Our target is a protein annotated as part of a plasmid stabilization system, and the chain we use may be just one domain of it. Here is its sequence: MRLVYSQEAVADLVRLRDFIADHDPTAAARVAADLIARIDSLCAFPEMGRGVAQALQPDSIRDFIFGKYVVRYTVQGTALVILRIWHHFESSRDSA

The site is a largely helical surface with a strand along one edge, where nonpolar side chains lie among a few charged ones. We approach it with a minibinder of 65 residues, which starts out like this: SRFERVRRAARRAAERNPEYYLYYIAVSSVANSSPEAQRRALATVERALRRRRGMTLEEFLRRAQ

Backbone model:
Amino acid sequence: MRLVYSQEAVADLVRLRDFIADHDPTAAARVAADLIARIDSLCAFPEMGRGVAQALQPDSIRDFIFGKYVVRYTVQGTALVILRIWHHFESSRDSA
Amino acid sequence: SRFERVRRAARRAAERNPEYYLYYIAVSSVANSSPEAQRRALATVERALRRRRGMTLEEFLRRAQ
């Protein structure tokens, strides 16, 4: 599948870089590497995430949870669209 | 160094295509870390490039200049 990031997801990535760099740079590299591998797995198997209950169409938006990280995504045709990416302890836990 | 070349290439790639920003996070997060941590980050980037793009790390470097 083609991987696409929303404007909000790009901003999330910038914030996530700073969060990781500030809290534990060596563990942060492992986390970033794991997120790459997990997102690659989502492209191969897009149904592995959990449907978001408050979505108007519950199966249209899914969350994949990896440790304390959440990847929110949807499938549009042949594209996996990353909507949001955040860490549970970021100040942005409500802003998704 | 090879690590630094990949880090710079990933930054440039991420500026054009957000798909590469996690690759940049993976390498930039360990810029001041051990060589072992840097090797692990490079291995992950190469695996993802091969799976997603069908390219090696050396091909990625050549294309990114």

All the structures and binding effects I describe are computed, and none has been measured.

At the outset, the binder's second helix lies across target Leu13, Val14, Arg17 and Ile36, with its beginning near the strand at Leu3 and Tyr5. The third helix reaches target Ala33 and Asp40. Each mutant is made from the best design so far, which I call the reference, and is compared with it.

We begin by changing binder glutamate 19 to phenylalanine. The glutamate rests against Leu3 on the target's strand. This mutant behaves, in the prediction, as a severely compromised binder. It has no reliable placement on the target, so we cannot read its contacts. A large nonpolar ring may be a poor match for the strand's edge. We keep the glutamate.

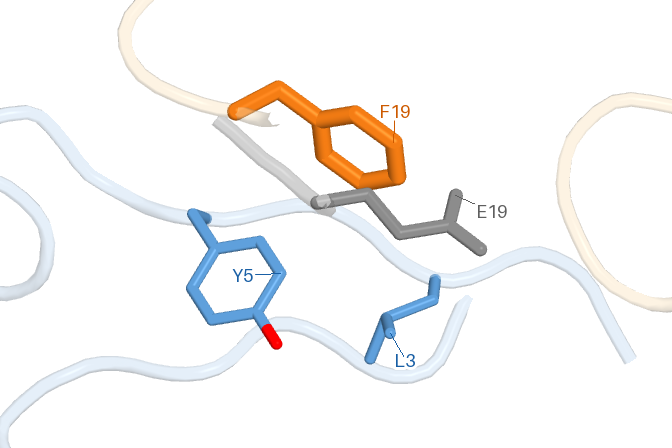
Glutamate 19 to phenylalanine near target Leu3 and Tyr5, with the old side chain gray, the new one orange and target residues blue. Throughout, dashed lines are the polar contacts of just the one model drawn; a bond that most other predictions lack is treated as absent in the text.

Now take leucine 22 to methionine. This binder leucine sits among the target's Leu13, Leu35 and Ile36. Computed scoring places the mutant far below the reference, and no convincing complex emerges. Both residues are hydrophobic, so I infer that shape matters here: branched leucine may fill the hollow better than a longer, more flexible chain. Leucine stays.

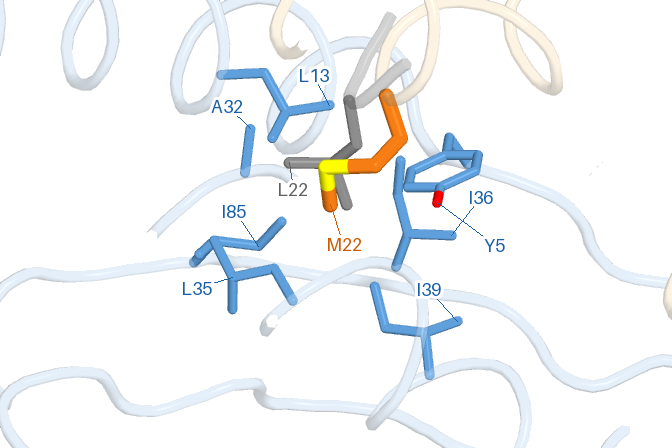
Leucine 22 to methionine, with target Leu13, Leu35, Ile36 and their neighbors.

One residue earlier, we change tyrosine 21 to arginine. The tyrosine lies over target Leu13, Val14 and Arg17. The predicted effect on binding is detrimental, and the model cannot settle on a binding arrangement. Arginine gives up the flat ring and probably brings a positive charge close to the target's own Arg17, either of which could explain the loss. We leave it behind.

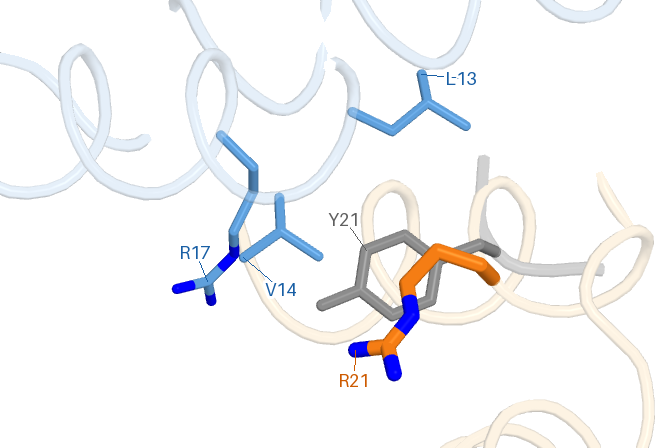
Tyrosine 21 to arginine beside target Leu13, Val14 and Arg17.

Over in the binder's third helix, we try threonine 44 to tyrosine. The threonine touches target Ala33. For predicted binding, this mutation is very harmful, leaving no trustworthy docked structure. A small side chain facing an alanine suggests that the helices approach closely, perhaps too closely for a ring. The reference is unchanged.

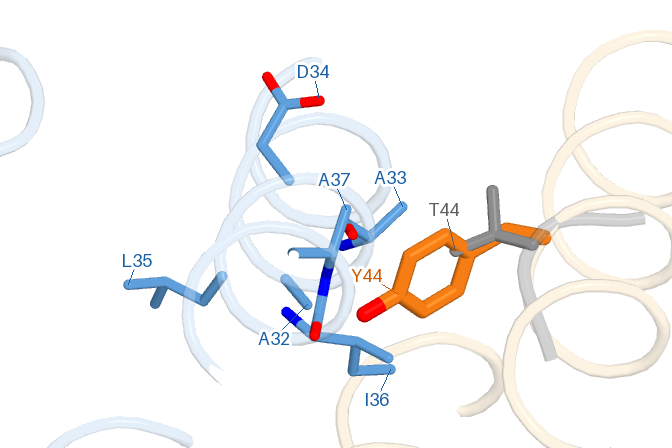
Threonine 44 to tyrosine, with the mutant laid onto the earlier design's pose near target Ala33 and Ile36.

Next is serine 33 to methionine, in a binder loop where the serine only grazes target Thr26. The mutant is predicted to behave as an improved binder. Methionine settles against both Pro25 and Thr26 of the target, and its length probably lets it cover surface that serine could hardly reach. This becomes our reference.

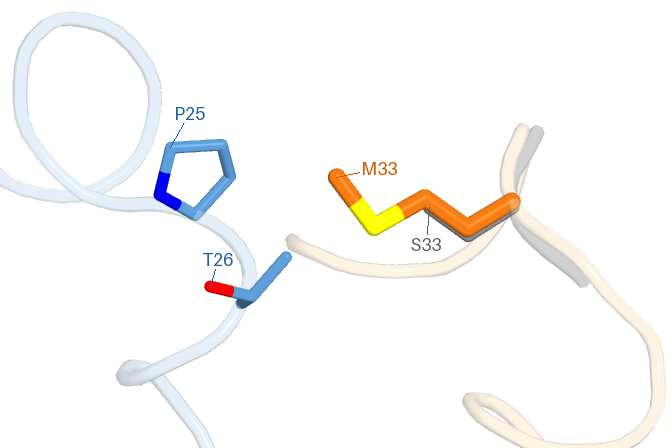
Serine 33 to methionine by target Pro25 and Thr26, with the old binder laid onto the new pose.

Back in the second helix, we change alanine 26 to aspartate. The alanine meets target Ala29. Scoring of the modelled mutant puts it far beneath the reference, with no dependable position on the target. The likely trouble is a carboxylate pressed against nonpolar surface, where it would shed water without finding a partner. We discard it.

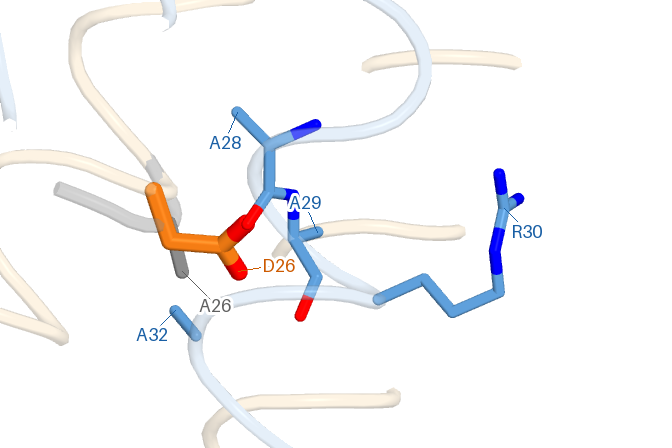
Alanine 26 to aspartate, with the mutant laid onto the earlier design's pose near target Ala28, Ala29 and Ala32.

At the same position comes alanine 26 to tyrosine, again replacing the methyl group that touches target Ala29. The computed effect on binding is favorable. The ring keeps Ala29 and spreads over target Ala32, Ala33 and Ile36. Elsewhere, binder Ser29 picks up target Ala28 and Ala29, and binder Arg51 meets Asp40, while binder Ala48 leaves Ile36. Those target alanines seem to offer a low, flat surface that a ring can cover. We carry Tyr26 forward alongside Met33.

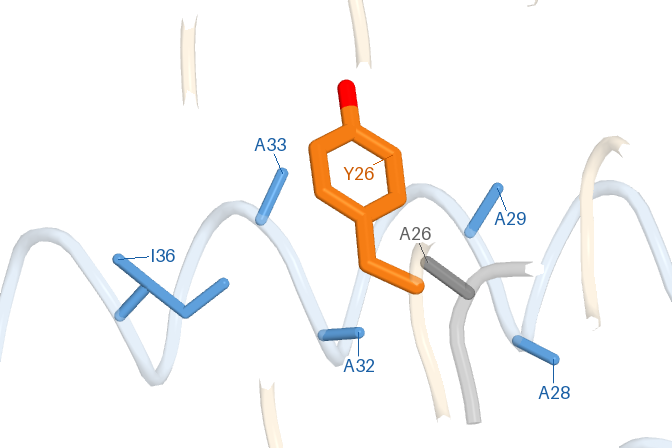
Alanine 26 to tyrosine, with target Ala29, Ala32, Ala33 and Ile36.

Consider proline 18 to aspartate, at the start of the binder's second helix, where proline touches target Tyr5 and Val10. For binding, the mutation is predicted to be very harmful. Aspartate keeps the same neighbors, but binder Leu22 loses target Leu13, and binder Ile25 loses Ala32. Replacing a rigid, nonpolar ring with a charge may shift how the whole helix sits. We retain proline.

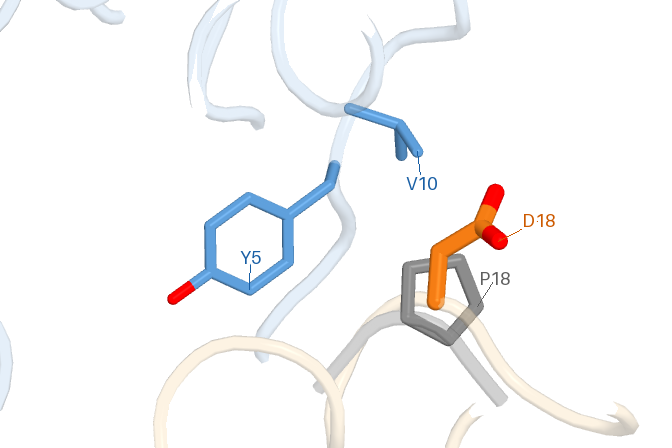
Proline 18 to aspartate next to target Tyr5 and Val10.

Next door we try glutamate 19 to asparagine, with the glutamate still leaning on target Leu3. In the calculation, this mutant behaves as a binder about equivalent to the reference. Asparagine touches target Tyr5 instead, and binder Thr44 gains a contact with Ile36. The exchange appears to bring little net benefit, so the reference stands.

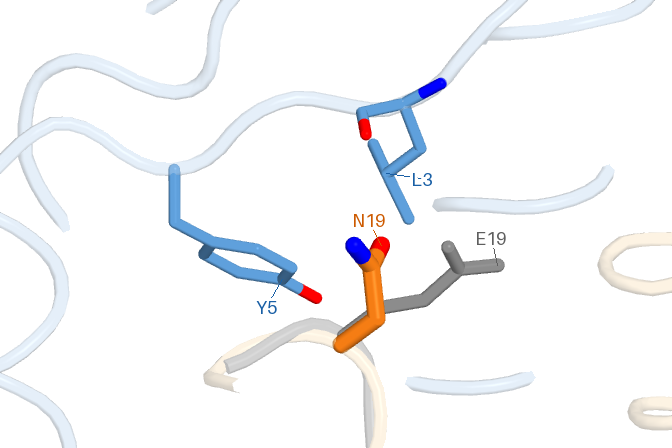
Glutamate 19 to asparagine, shown with target Leu3 and Tyr5.

We return to the binder's loop for methionine 33 to valine. The methionine lies against target Pro25 and Thr26. Predicted scoring places this mutant well below the reference, and its location on the target is uncertain. Valine is nonpolar but short and branched near the backbone. Since serine also trails methionine here, reach seems to be what counts. Methionine remains.

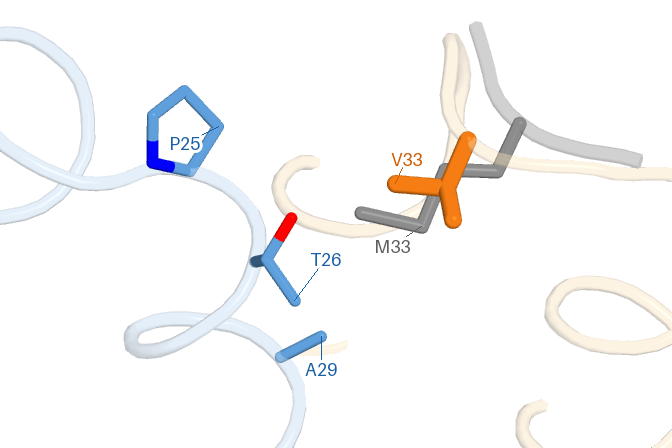
Methionine 33 to valine near target Pro25, Thr26 and Ala29.

Then we have tyrosine 24 to isoleucine, in the second helix, where the tyrosine rests against target Arg17. The expected effect on binding is detrimental. Isoleucine makes no lasting contact with the target, although binder Thr44 picks up Ile36. An aromatic ring can interact well with arginine's flat, charged end, and isoleucine probably has neither the reach nor the chemistry to substitute. We keep tyrosine.

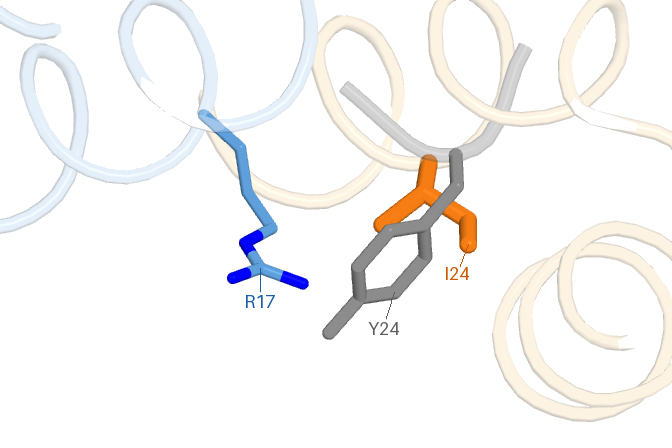
Tyrosine 24 to isoleucine beside target Arg17.

Now we change leucine 22 to tyrosine, replacing the side chain nestled among target Leu13, Leu35 and Ile36. For modelled binding, this is severely harmful, and no credible complex forms. Tyrosine is bulkier and brings a hydroxyl into nonpolar surroundings. Together with the methionine result, this suggests a pocket closely matched to leucine, which we retain.

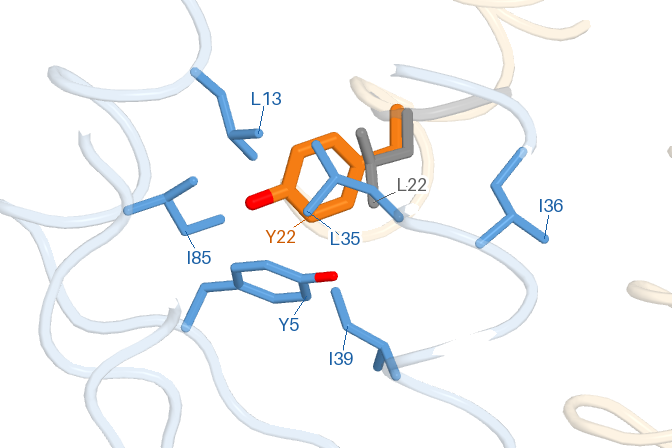
Leucine 22 to tyrosine, with the mutant laid onto the earlier design's pose among target Leu13, Leu35 and Ile36.

What about tyrosine 26 to tryptophan? The binder's tyrosine covers target Ala29, Ala32, Ala33 and Ile36. The mutant is predicted to behave as a badly compromised binder, with no well-defined way of docking. Growing from alanine to tyrosine helps, but tryptophan's fused rings may be too wide for the space. Tyr26 stays.

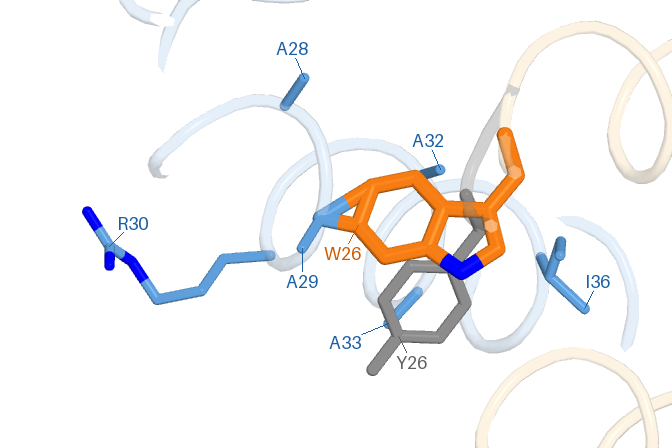
Tyrosine 26 to tryptophan, with target Ala29, Ala32, Ala33 and Ile36.

Beside it, we change isoleucine 25 to phenylalanine. The isoleucine touches target Arg17 and Ala32. Computed scoring places this mutant above the reference. Phenylalanine keeps both partners and adds target Leu16 and Ala28, so it seems to fill the space between the target's helices more fully. Binder Ser28 also gains a hydrogen bond to Arg17, and binder Thr44 meets Ile36. Near the strand, binder Pro18 loses Tyr5 and binder Glu19 loses Leu3. We adopt Phe25 into the reference.

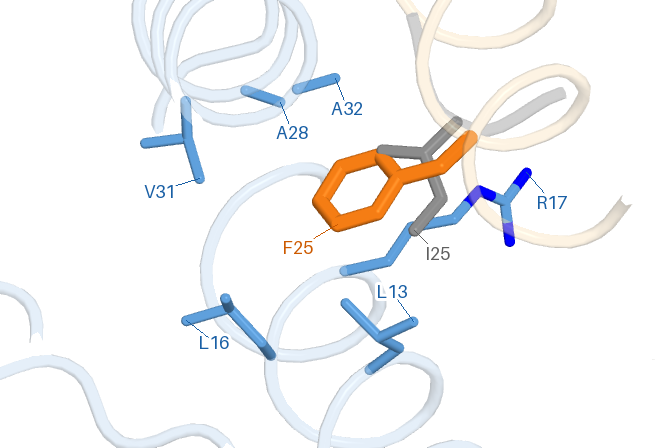
Isoleucine 25 to phenylalanine, with target Leu16, Arg17, Ala28 and Ala32.

Now for tyrosine 21 to phenylalanine, which removes the hydroxyl from the ring lying over target Leu13, Val14 and Arg17. The predicted effect on binding is essentially neutral. Phenylalanine touches the same residues. Given the loss with arginine, I infer that the ring does the work and the hydroxyl adds little. The reference keeps its tyrosine.

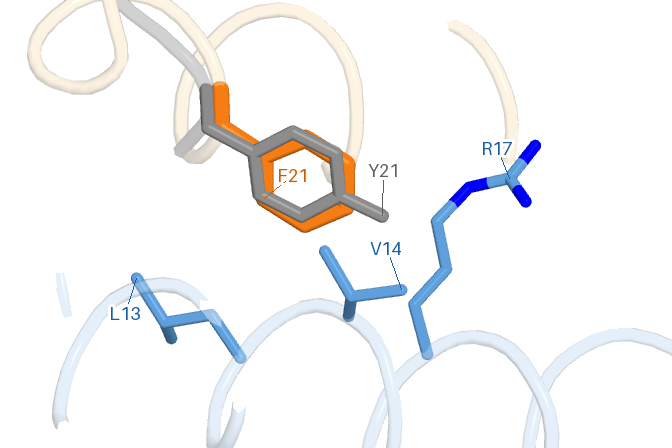
Tyrosine 21 to phenylalanine by target Leu13, Val14 and Arg17.

We try glutamate 19 to asparagine on the current reference, where the glutamate now lies against target Val4 and Tyr5. For predicted binding, the mutation is beneficial. Asparagine touches Tyr5 and hydrogen bonds to its backbone. Binder Arg53 gains a hydrogen bond to the backbone of Leu3, and binder Tyr21 reaches Val10, while binder Tyr23 and Arg51 lose their packing against Ile36 and Asp40, respectively. Why was this mutation neutral earlier? The references differ only by Phe25, which may have repositioned the helix so that the short amide can meet the strand. We keep Asn19.

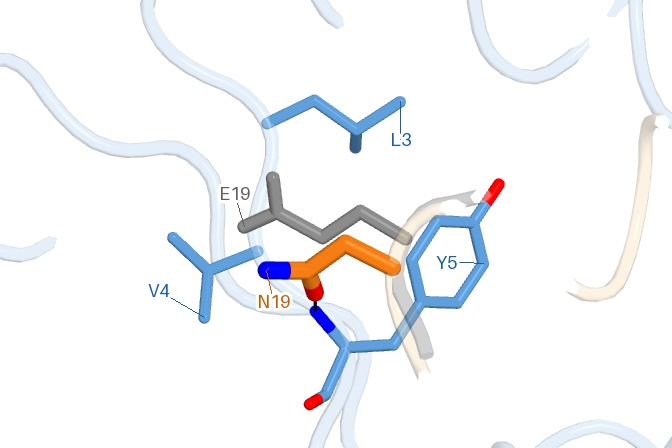
Glutamate 19 to asparagine alongside target Leu3, Val4 and Tyr5.

That gives us the best design of the series, carrying Asn19, Phe25, Tyr26 and Met33. It is predicted to bind far better than the starting design, and its interface is modelled with confidence. Here is its sequence: SRFERVRRAARRAAERNPNYYLYYFYVSSVANMSPEAQRRALATVERALRRRRGMTLEEFLRRAQ

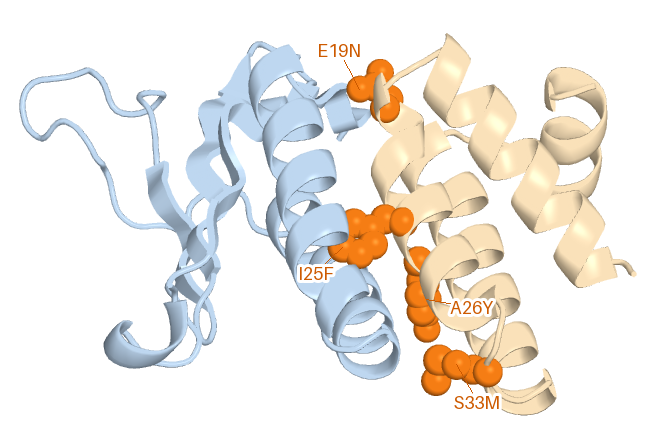
The whole final complex, with the target pale blue, the binder pale orange and the side chains that differ from the start as orange spheres.

So what does this target want? The predictions favor a binder helix with closely fitted nonpolar and aromatic side chains. Leu22 occupies the hollow by target Leu13, Leu35 and Ile36. Phe25 reaches Leu16, Arg17 and Ala28, and Tyr26 covers the alanine-rich patch. Position 21 takes either tyrosine or phenylalanine, and Tyr24 supplies another ring beside target Arg17.

Around that core, they favor proline at binder position 18, a long methionine at 33 reaching target Thr26, and, with Phe25 present, asparagine at 19 to bond with the strand's backbone. Binder Arg51 and Arg52 form salt bridges with target Asp40 in the final model, though no mutant tests their worth.

The predictions argue against aspartate at binder positions 18 and 26, arginine at 21, isoleucine at 24 and valine at 33. They also disfavor methionine or tyrosine at 22, phenylalanine at 19, tryptophan at 26 and tyrosine at 44. Extra bulk seems to pay only where the target has room for that particular shape.